Antibody substitutions against an EfeO-type cupredoxin-like protein

The target is an EfeO-type cupredoxin-like domain-containing protein.

Target sequence: MRDTTGVSRMRFVSVVSPLWLAACVFVPHAQAQDPVHLEVRDHHFTPDHFTVPAGQRFLIVLDNHDDTTDEFESYDLKFEKIVVPGGTITVHAGPLHPGTYKFFDDYHPDQATGTVTVTQEP

Starting antibody Fv, numbered sequentially along each chain: VH: EVQLVQSGAEVKKPGSSVKVSCKASGGTFRKDVYSWVRQAPGQGLEWMGGIFPGLDSTNYAQKFQGRVTITADESTSTAYMELSSLRSEDTAVYYCARNFLAEDKGGPSWGQGTLVTVSS VL: NFMLTQPHSVSESPGKTVTISCTRSSGSSSNLRIYWYQQRPGSAPTTVIYRNDKRASGVPDRFSGSIDSSSNSASLTISGLKTEDEADYYCQSLDYRTFYTVFGGGTKLTVL

A model of the two together, with the target as the first chain:
């Protein structure tokens, strides 16, 4: 491992990059969306409703607290994921237009339902 | 009503293979577990393995590991069990069973059974 | 893995009550998920009890299931015995995570 190879190459790249990074630092950035956490327990989602801003990607993390198989499904959001007892799944969603989007658990469709409200951008 | 219809009886020679089908009607095929259970003459029920098509997940009883292959075809709602290297002691009625995972769907459904006779 | 042990045979008179036991051999603390099947000679099994204590559609209310977690066991109870109840009875466990299945050895019920 030679010091001259790694350090010299990184210094050259860093000199070019700082000018562009400094300009970007003063530009307002959209806030990163934290993951939405859901549970299914006793055949109900908690929460069974949440809100996200339009035009952003976001993650949904679902924990199955039932001792039976459950499912996180949405025709509106175009996903279907089976979650084993005690399991955890992650679903990628968005960007979405403003509106209300339904989700459900097809193993318990009369009990386990919910919605996502997508609000307009400010 | 959910029904499971299996393929017809077969007579096989030792050393050959057999593949039994189980066509499901009703419900959502990929969201339930399909098990294969055999019963030799005068004997009890013996689980061979099962498949969960929605996870493409299989599990086999230790006794049959390496000789049994269980598959599913979602386009036809059909589960299959293939048993290779047949012996006379594999003579049995082979059942498929559908285990509903949803609590409101009731108890398991059974196919009518498929007699496989292995004779020399 | 574990075994499910059932008595080989039980008998009782019409109108009486019989209980068929199903005991899990492992020291596992996992929840019991027990199913009971009835099989008459020459026929496929049919479900009597699912998920420990729920009767399958069309099963008379004189059939009941229970579990006892402290003794690692399940029971099928048939009251008001009828001659048509004469059959083989199997208990079965299902692991909901892996779908691994174990059957008991079966119990022949004779109604005398």

All structures and outcomes here are computed predictions, plausible but unconfirmed by measurement.

1. Q: What does heavy R30K + heavy L55T + heavy E103G + light R33F do to the starting design?
A: Predicted affinity falls sharply, and the start remains the incumbent. Originally, heavy R30 (CDR-H1) and light R33 (CDR-L1) form salt bridges with target E80 and D67, respectively. Heavy L55 (CDR-H2) rests on target I82, and heavy E103 (CDR-H3) meets target H43 and H108. The variant cannot be placed reliably, but lost charge pairing and packing are plausible causes.

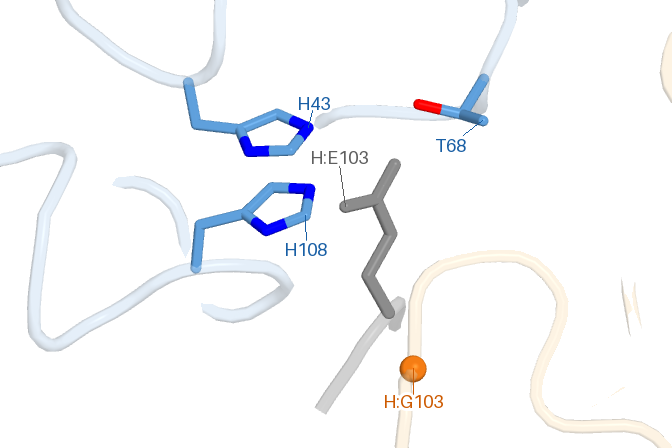
Heavy E103G is overlaid on the earlier pose near target H43, T68 and H108, with the old side chain gray, the new orange and the target blue. Only one of the repeated predictions is pictured each time, with dashes for its possible hydrogen bonds; the text goes by what most predictions agree on, which may be fewer bonds.

2. Q: How does heavy A102F + light Y96R fare?
A: Predicted affinity rises greatly, and this becomes the incumbent. Heavy F102 (CDR-H3) lies against target Y107 as alanine did, but offers a broad aromatic surface. Light position 96 (CDR-L3) trades packing on target T68 for a salt bridge with target D67. Either substitution, or both, may outweigh the hydrogen bonds lost from heavy E103 to target H43 and from light R33 to the target D67 backbone.

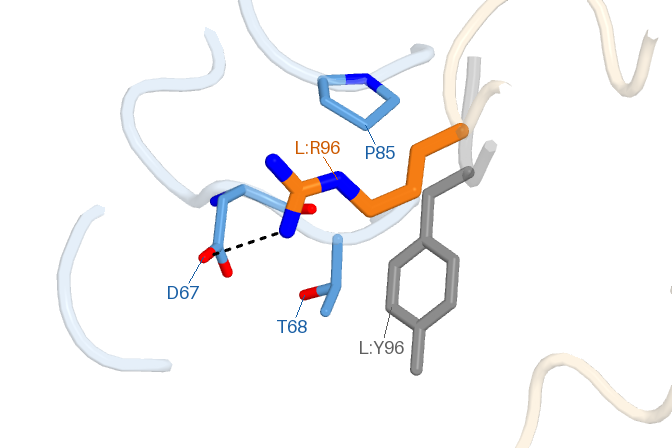
Light Y96R is shown with target D67, T68 and P85.

3. Q: What follows from heavy F52I + light F99W?
A: The variant is expected to be a much weaker binder and is discarded. In the incumbent, heavy F52 (CDR-H2) covers target T69 and I82, while light F99 (CDR-L3) grazes target T69. Isoleucine may cover less, or tryptophan may crowd the site, but the new geometry is uncertain.

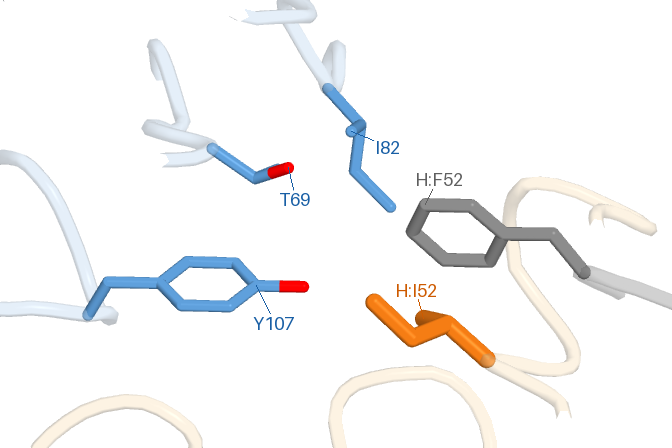
Heavy F52I is shown with target T69, I82 and Y107.

4. Q: What about heavy R30K + heavy G54M + heavy F102M + light R96H?
A: The predicted effect is strongly negative, so the incumbent stays. Heavy K30 keeps the bridge to target E80, heavy M54 gains packing against target E80 and I82, and heavy M102 meets target D106 and Y107. Light H96, probably uncharged, loses the bridge to target D67. That loss, or the missing heavy F102 ring, may outweigh the added packing.

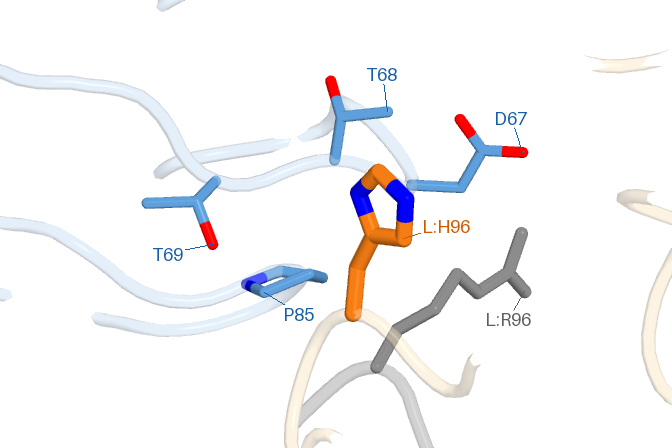
Light R96H appears beside target D67, T68, T69 and P85.

5. Q: How does heavy F52W + heavy L55Y + light R33L + light R96M compare?
A: It is predicted to be very damaging and is dropped. Larger rings replace the residues resting on target I82, and neutral side chains replace the arginines near target D67. With no dependable pose, crowding and lost charge attraction remain conjectures.

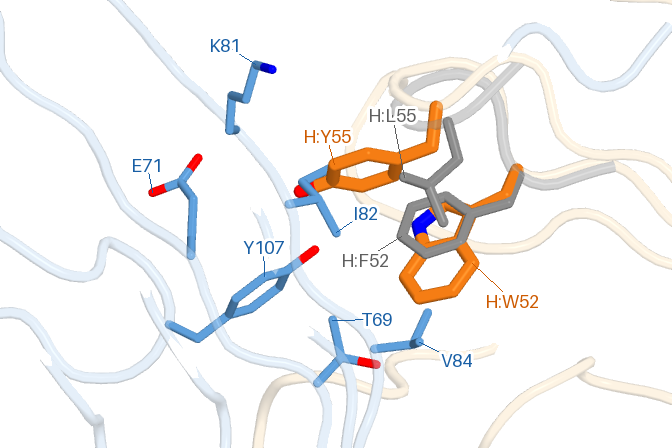
Heavy L55Y + heavy F52W is overlaid on the earlier pose near target T69, E71, K81, I82, V84 and Y107.

6. Q: What happens with heavy R30S + light R33Y?
A: Predicted affinity falls steeply, leaving the incumbent in place. Serine cannot reproduce heavy R30's salt bridge with target E80. Light R33 only brushes target D67 and T68 in the incumbent, though its charge may still help. The variant's contacts are unresolved.

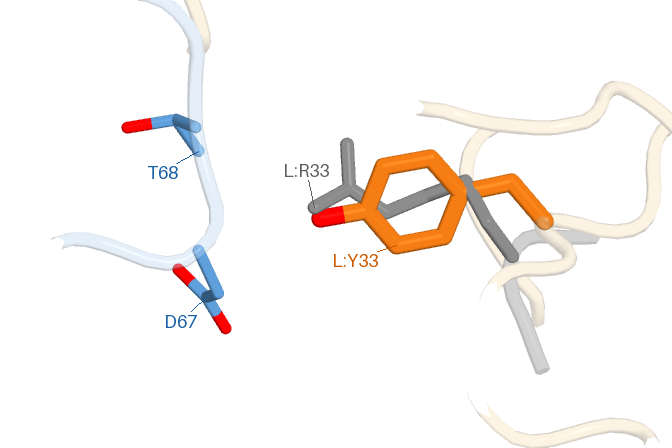
Light R33Y is shown with target D67 and T68.

7. Q: What is the effect of heavy F52S + heavy F102G?
A: A far weaker binder is expected, and neither substitution is kept. The pair strips away the rings that lie against target T69, I82 and Y107. Lost hydrophobic surface is a likely cause, although no reliable pose emerges.

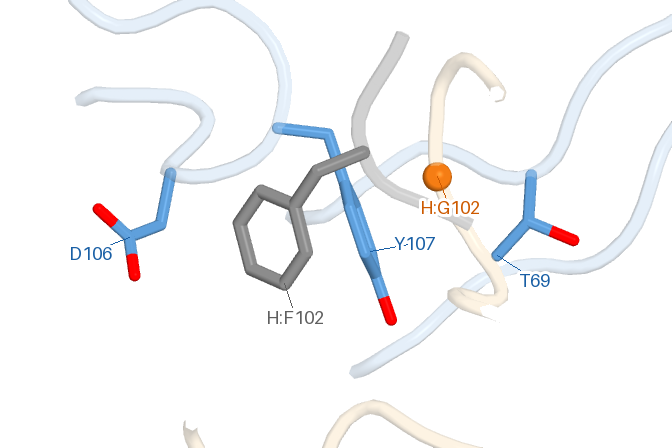
Heavy F102G is overlaid on the earlier pose near target T69, D106 and Y107.

8. Q: How does heavy R30G + heavy F52S + heavy E103R + light R33H fare?
A: The predicted effect is heavily negative, and the incumbent stands. The set removes the arginine paired with target E80 and the ring over target T69 and I82. It also reverses the charge beside target H108 and reduces that near target D67. The variant's placement is uncertain, and these costs cannot be separated.

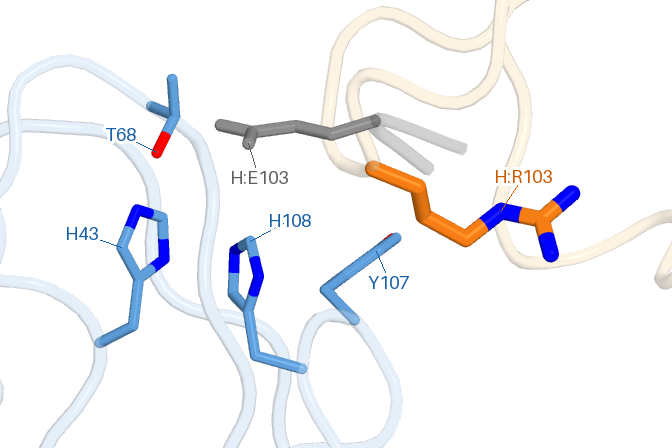
Heavy E103R is overlaid on the earlier pose near target H43, T68, Y107 and H108.

9. Q: What does heavy R30K + heavy F52G do?
A: It is predicted to be severely damaging and is set aside. No trustworthy pose results. Lysine still reaches target E80 in round 4, so suspicion falls more on glycine, which has no side chain to cover target T69 and I82. That does not clear lysine, since round 4 also loses.

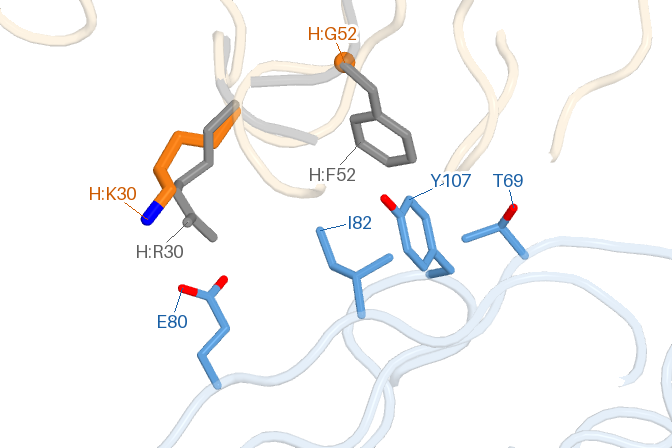
Heavy F52G + heavy R30K is overlaid on the earlier pose near target T69, E80, I82 and Y107.

10. Q: What follows from heavy R30N + light R33G?
A: Predicted affinity falls far below that of the incumbent, which stays. As in round 6, positive charges vanish beside target E80 and D67, and the new contacts are unknown. Together these rounds suggest that this acidic surface favors at least one of the arginines.

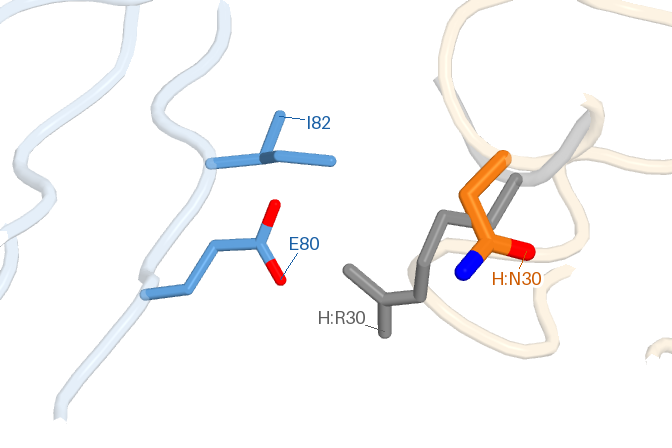
Heavy R30N is overlaid on the earlier pose near target E80 and I82.

11. Q: How does heavy L55M + heavy D56E compare?
A: This CDR-H2 variant is expected to bind much more weakly and is rejected. Methionine rests on target I82 as leucine does, and neither acid at heavy 56 makes lasting contact with the target. The contacts do not explain the loss.

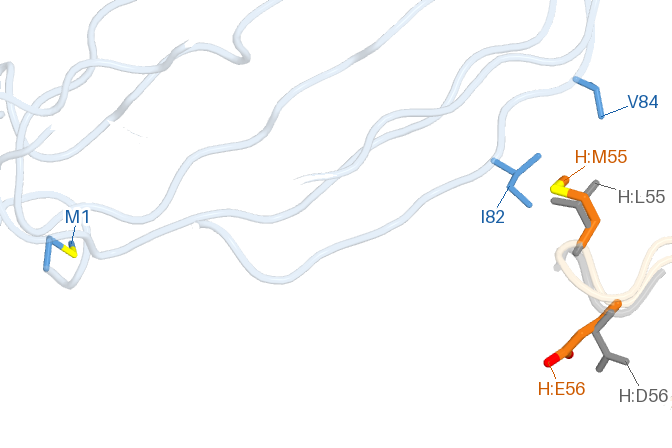
Heavy L55M + heavy D56E appears with target M1, I82 and V84.

12. Q: What about heavy L55Q + heavy T58S + heavy E103R + light R96H?
A: The predicted effect is large and negative, so nothing carries forward. Heavy T58 (CDR-H2) has no stable target contact to lose. The other substitutions put a polar group by target I82, reverse the charge by target H108 and remove the arginine bridging target D67. Any could matter, and the new arrangement is unclear.

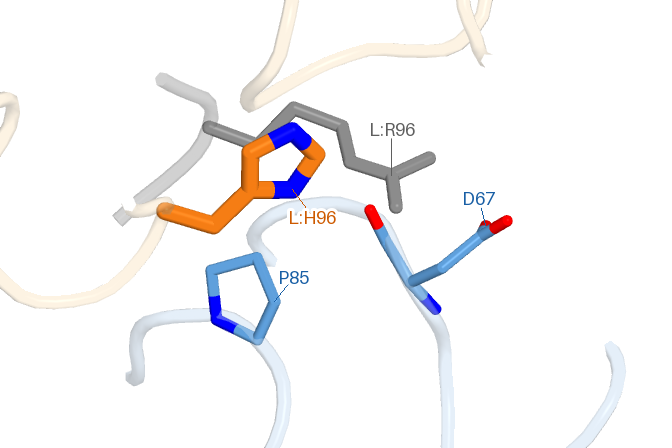
Light R96H is shown with target D67 and P85.

13. Q: What happens with heavy R30S + heavy F102R + light R96Y + light R97S?
A: Predicted affinity falls markedly, and the incumbent holds. Heavy R102 gains a salt bridge with target D106 and a hydrogen bond to its backbone, while light N31 gains a hydrogen bond to target D67. However, heavy 30 and light 96 lose their bridges to target E80 and D67, and light 97 loses its hydrogen bond to the target P85 backbone. The gains apparently do not compensate.

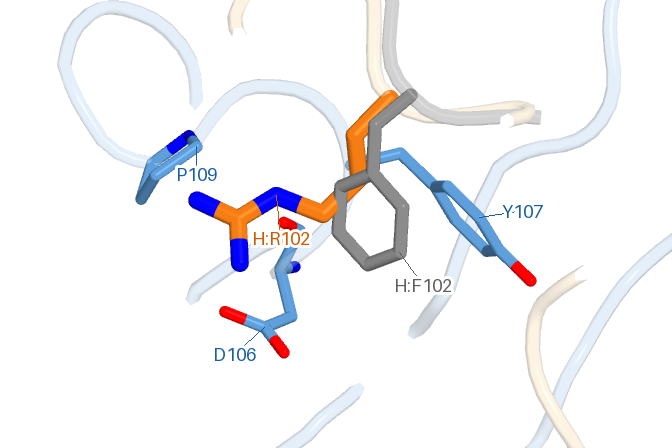
Heavy F102R appears beside target D106, Y107 and P109.

14. Q: What is the effect of heavy D56S + heavy F102D?
A: The pair is predicted to be highly damaging and is discarded. No pose is dependable, but heavy D56 has no steady target partner, making heavy 102 the likelier cause. Aspartate there removes the ring against target Y107 and may repel target D106.

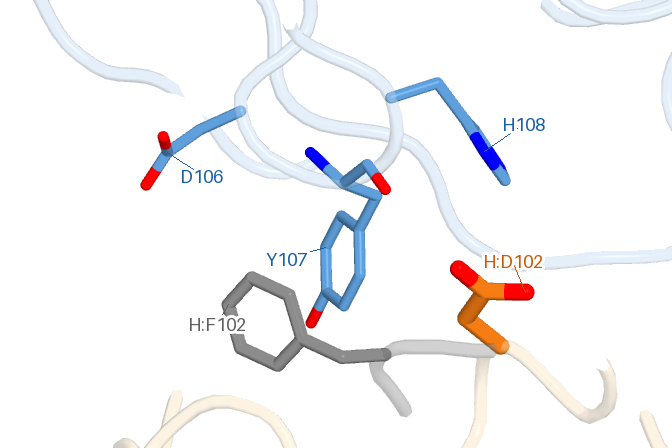
Heavy F102D is shown with target D106, Y107 and H108.

15. Q: How does heavy P108T + light L94E + light R97S + light T101S fare?
A: It is predicted to be advantageous and becomes the incumbent. Light S97 (CDR-L3) gives up arginine's packing and backbone hydrogen bond at target P85 and settles against target V84. Light R33 regains its hydrogen bond to the target D67 backbone. The other substitutions, in CDR-H3 and CDR-L3, make no sustained target contact and may act through loop shape. None can be credited alone.

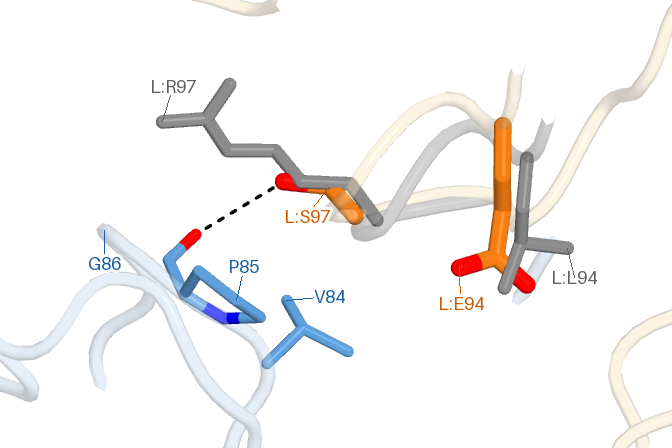
Light R97S + light L94E appears with target V84, P85 and G86.

16. Q: What does heavy F102S + light S97D do?
A: Predicted affinity falls sharply, and the incumbent is retained. Heavy S102 exchanges packing against target D106 and Y107 for a hydrogen bond to the Y107 backbone. Light D97 leaves target V84 and only skims target P85. The new bond seems a poor trade for the packing, and added negative charge may not suit this acidic site.

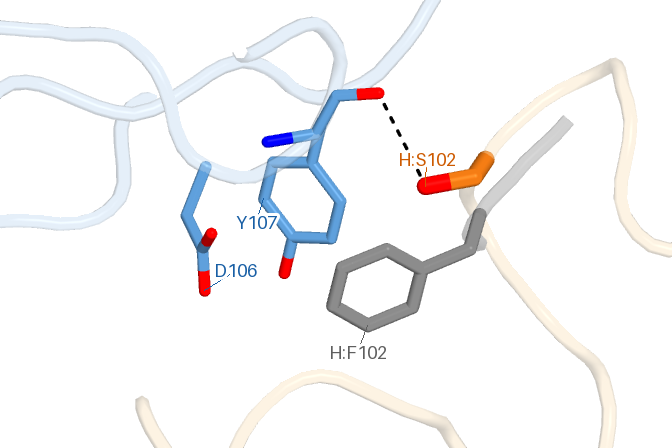
Heavy F102S is shown with target D106 and Y107.

The best design overall comes from round 15 and carries heavy A102F + heavy P108T + light L94E + light Y96R + light R97S + light T101S. It is expected to bind far more strongly than the start, with moderate confidence in its modelled interface.

Final sequence: VH: EVQLVQSGAEVKKPGSSVKVSCKASGGTFRKDVYSWVRQAPGQGLEWMGGIFPGLDSTNYAQKFQGRVTITADESTSTAYMELSSLRSEDTAVYYCARNFLFEDKGGTSWGQGTLVTVSS VL: NFMLTQPHSVSESPGKTVTISCTRSSGSSSNLRIYWYQQRPGSAPTTVIYRNDKRASGVPDRFSGSIDSSSNSASLTISGLKTEDEADYYCQSEDRSTFYSVFGGGTKLTVL

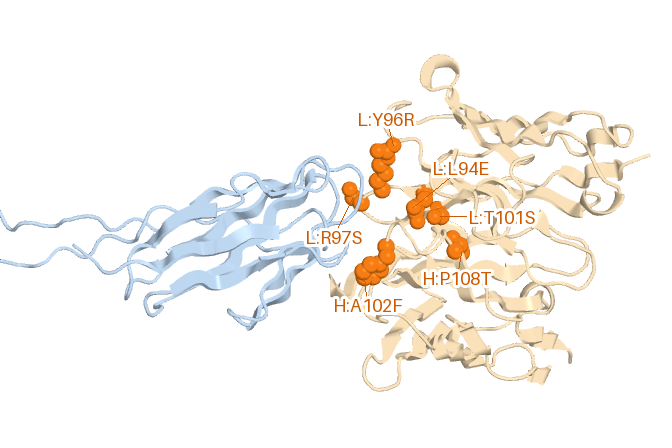
The final complex shows the target in pale blue, the binder in pale orange and side chains differing from the start as orange spheres.

The predictions favor positive charge facing this target's acids: heavy R30 at target E80, light R96 and R33 at target D67, and heavy K31, never varied, among target E71, E73, E80 and D106. They also favor hydrophobic cover, with heavy F52 and L55 over target I82, heavy F102 on target Y107, and the unvaried heavy L101 against target T69 and Y107. Heavy E103 lies against target H108, and light 97 can be as small as serine beside target V84.

Because substitutions always come in groups, preferences at single positions are inferences. The predictions argue against removing the arginines at heavy 30, light 33 and light 96, replacing the phenylalanines at heavy 52 and 102, or reversing the charge at heavy 103. Even conservative CDR-H2 changes can be costly, and extra contacts do not rescue the variants that give up existing salt bridges or aromatic packing.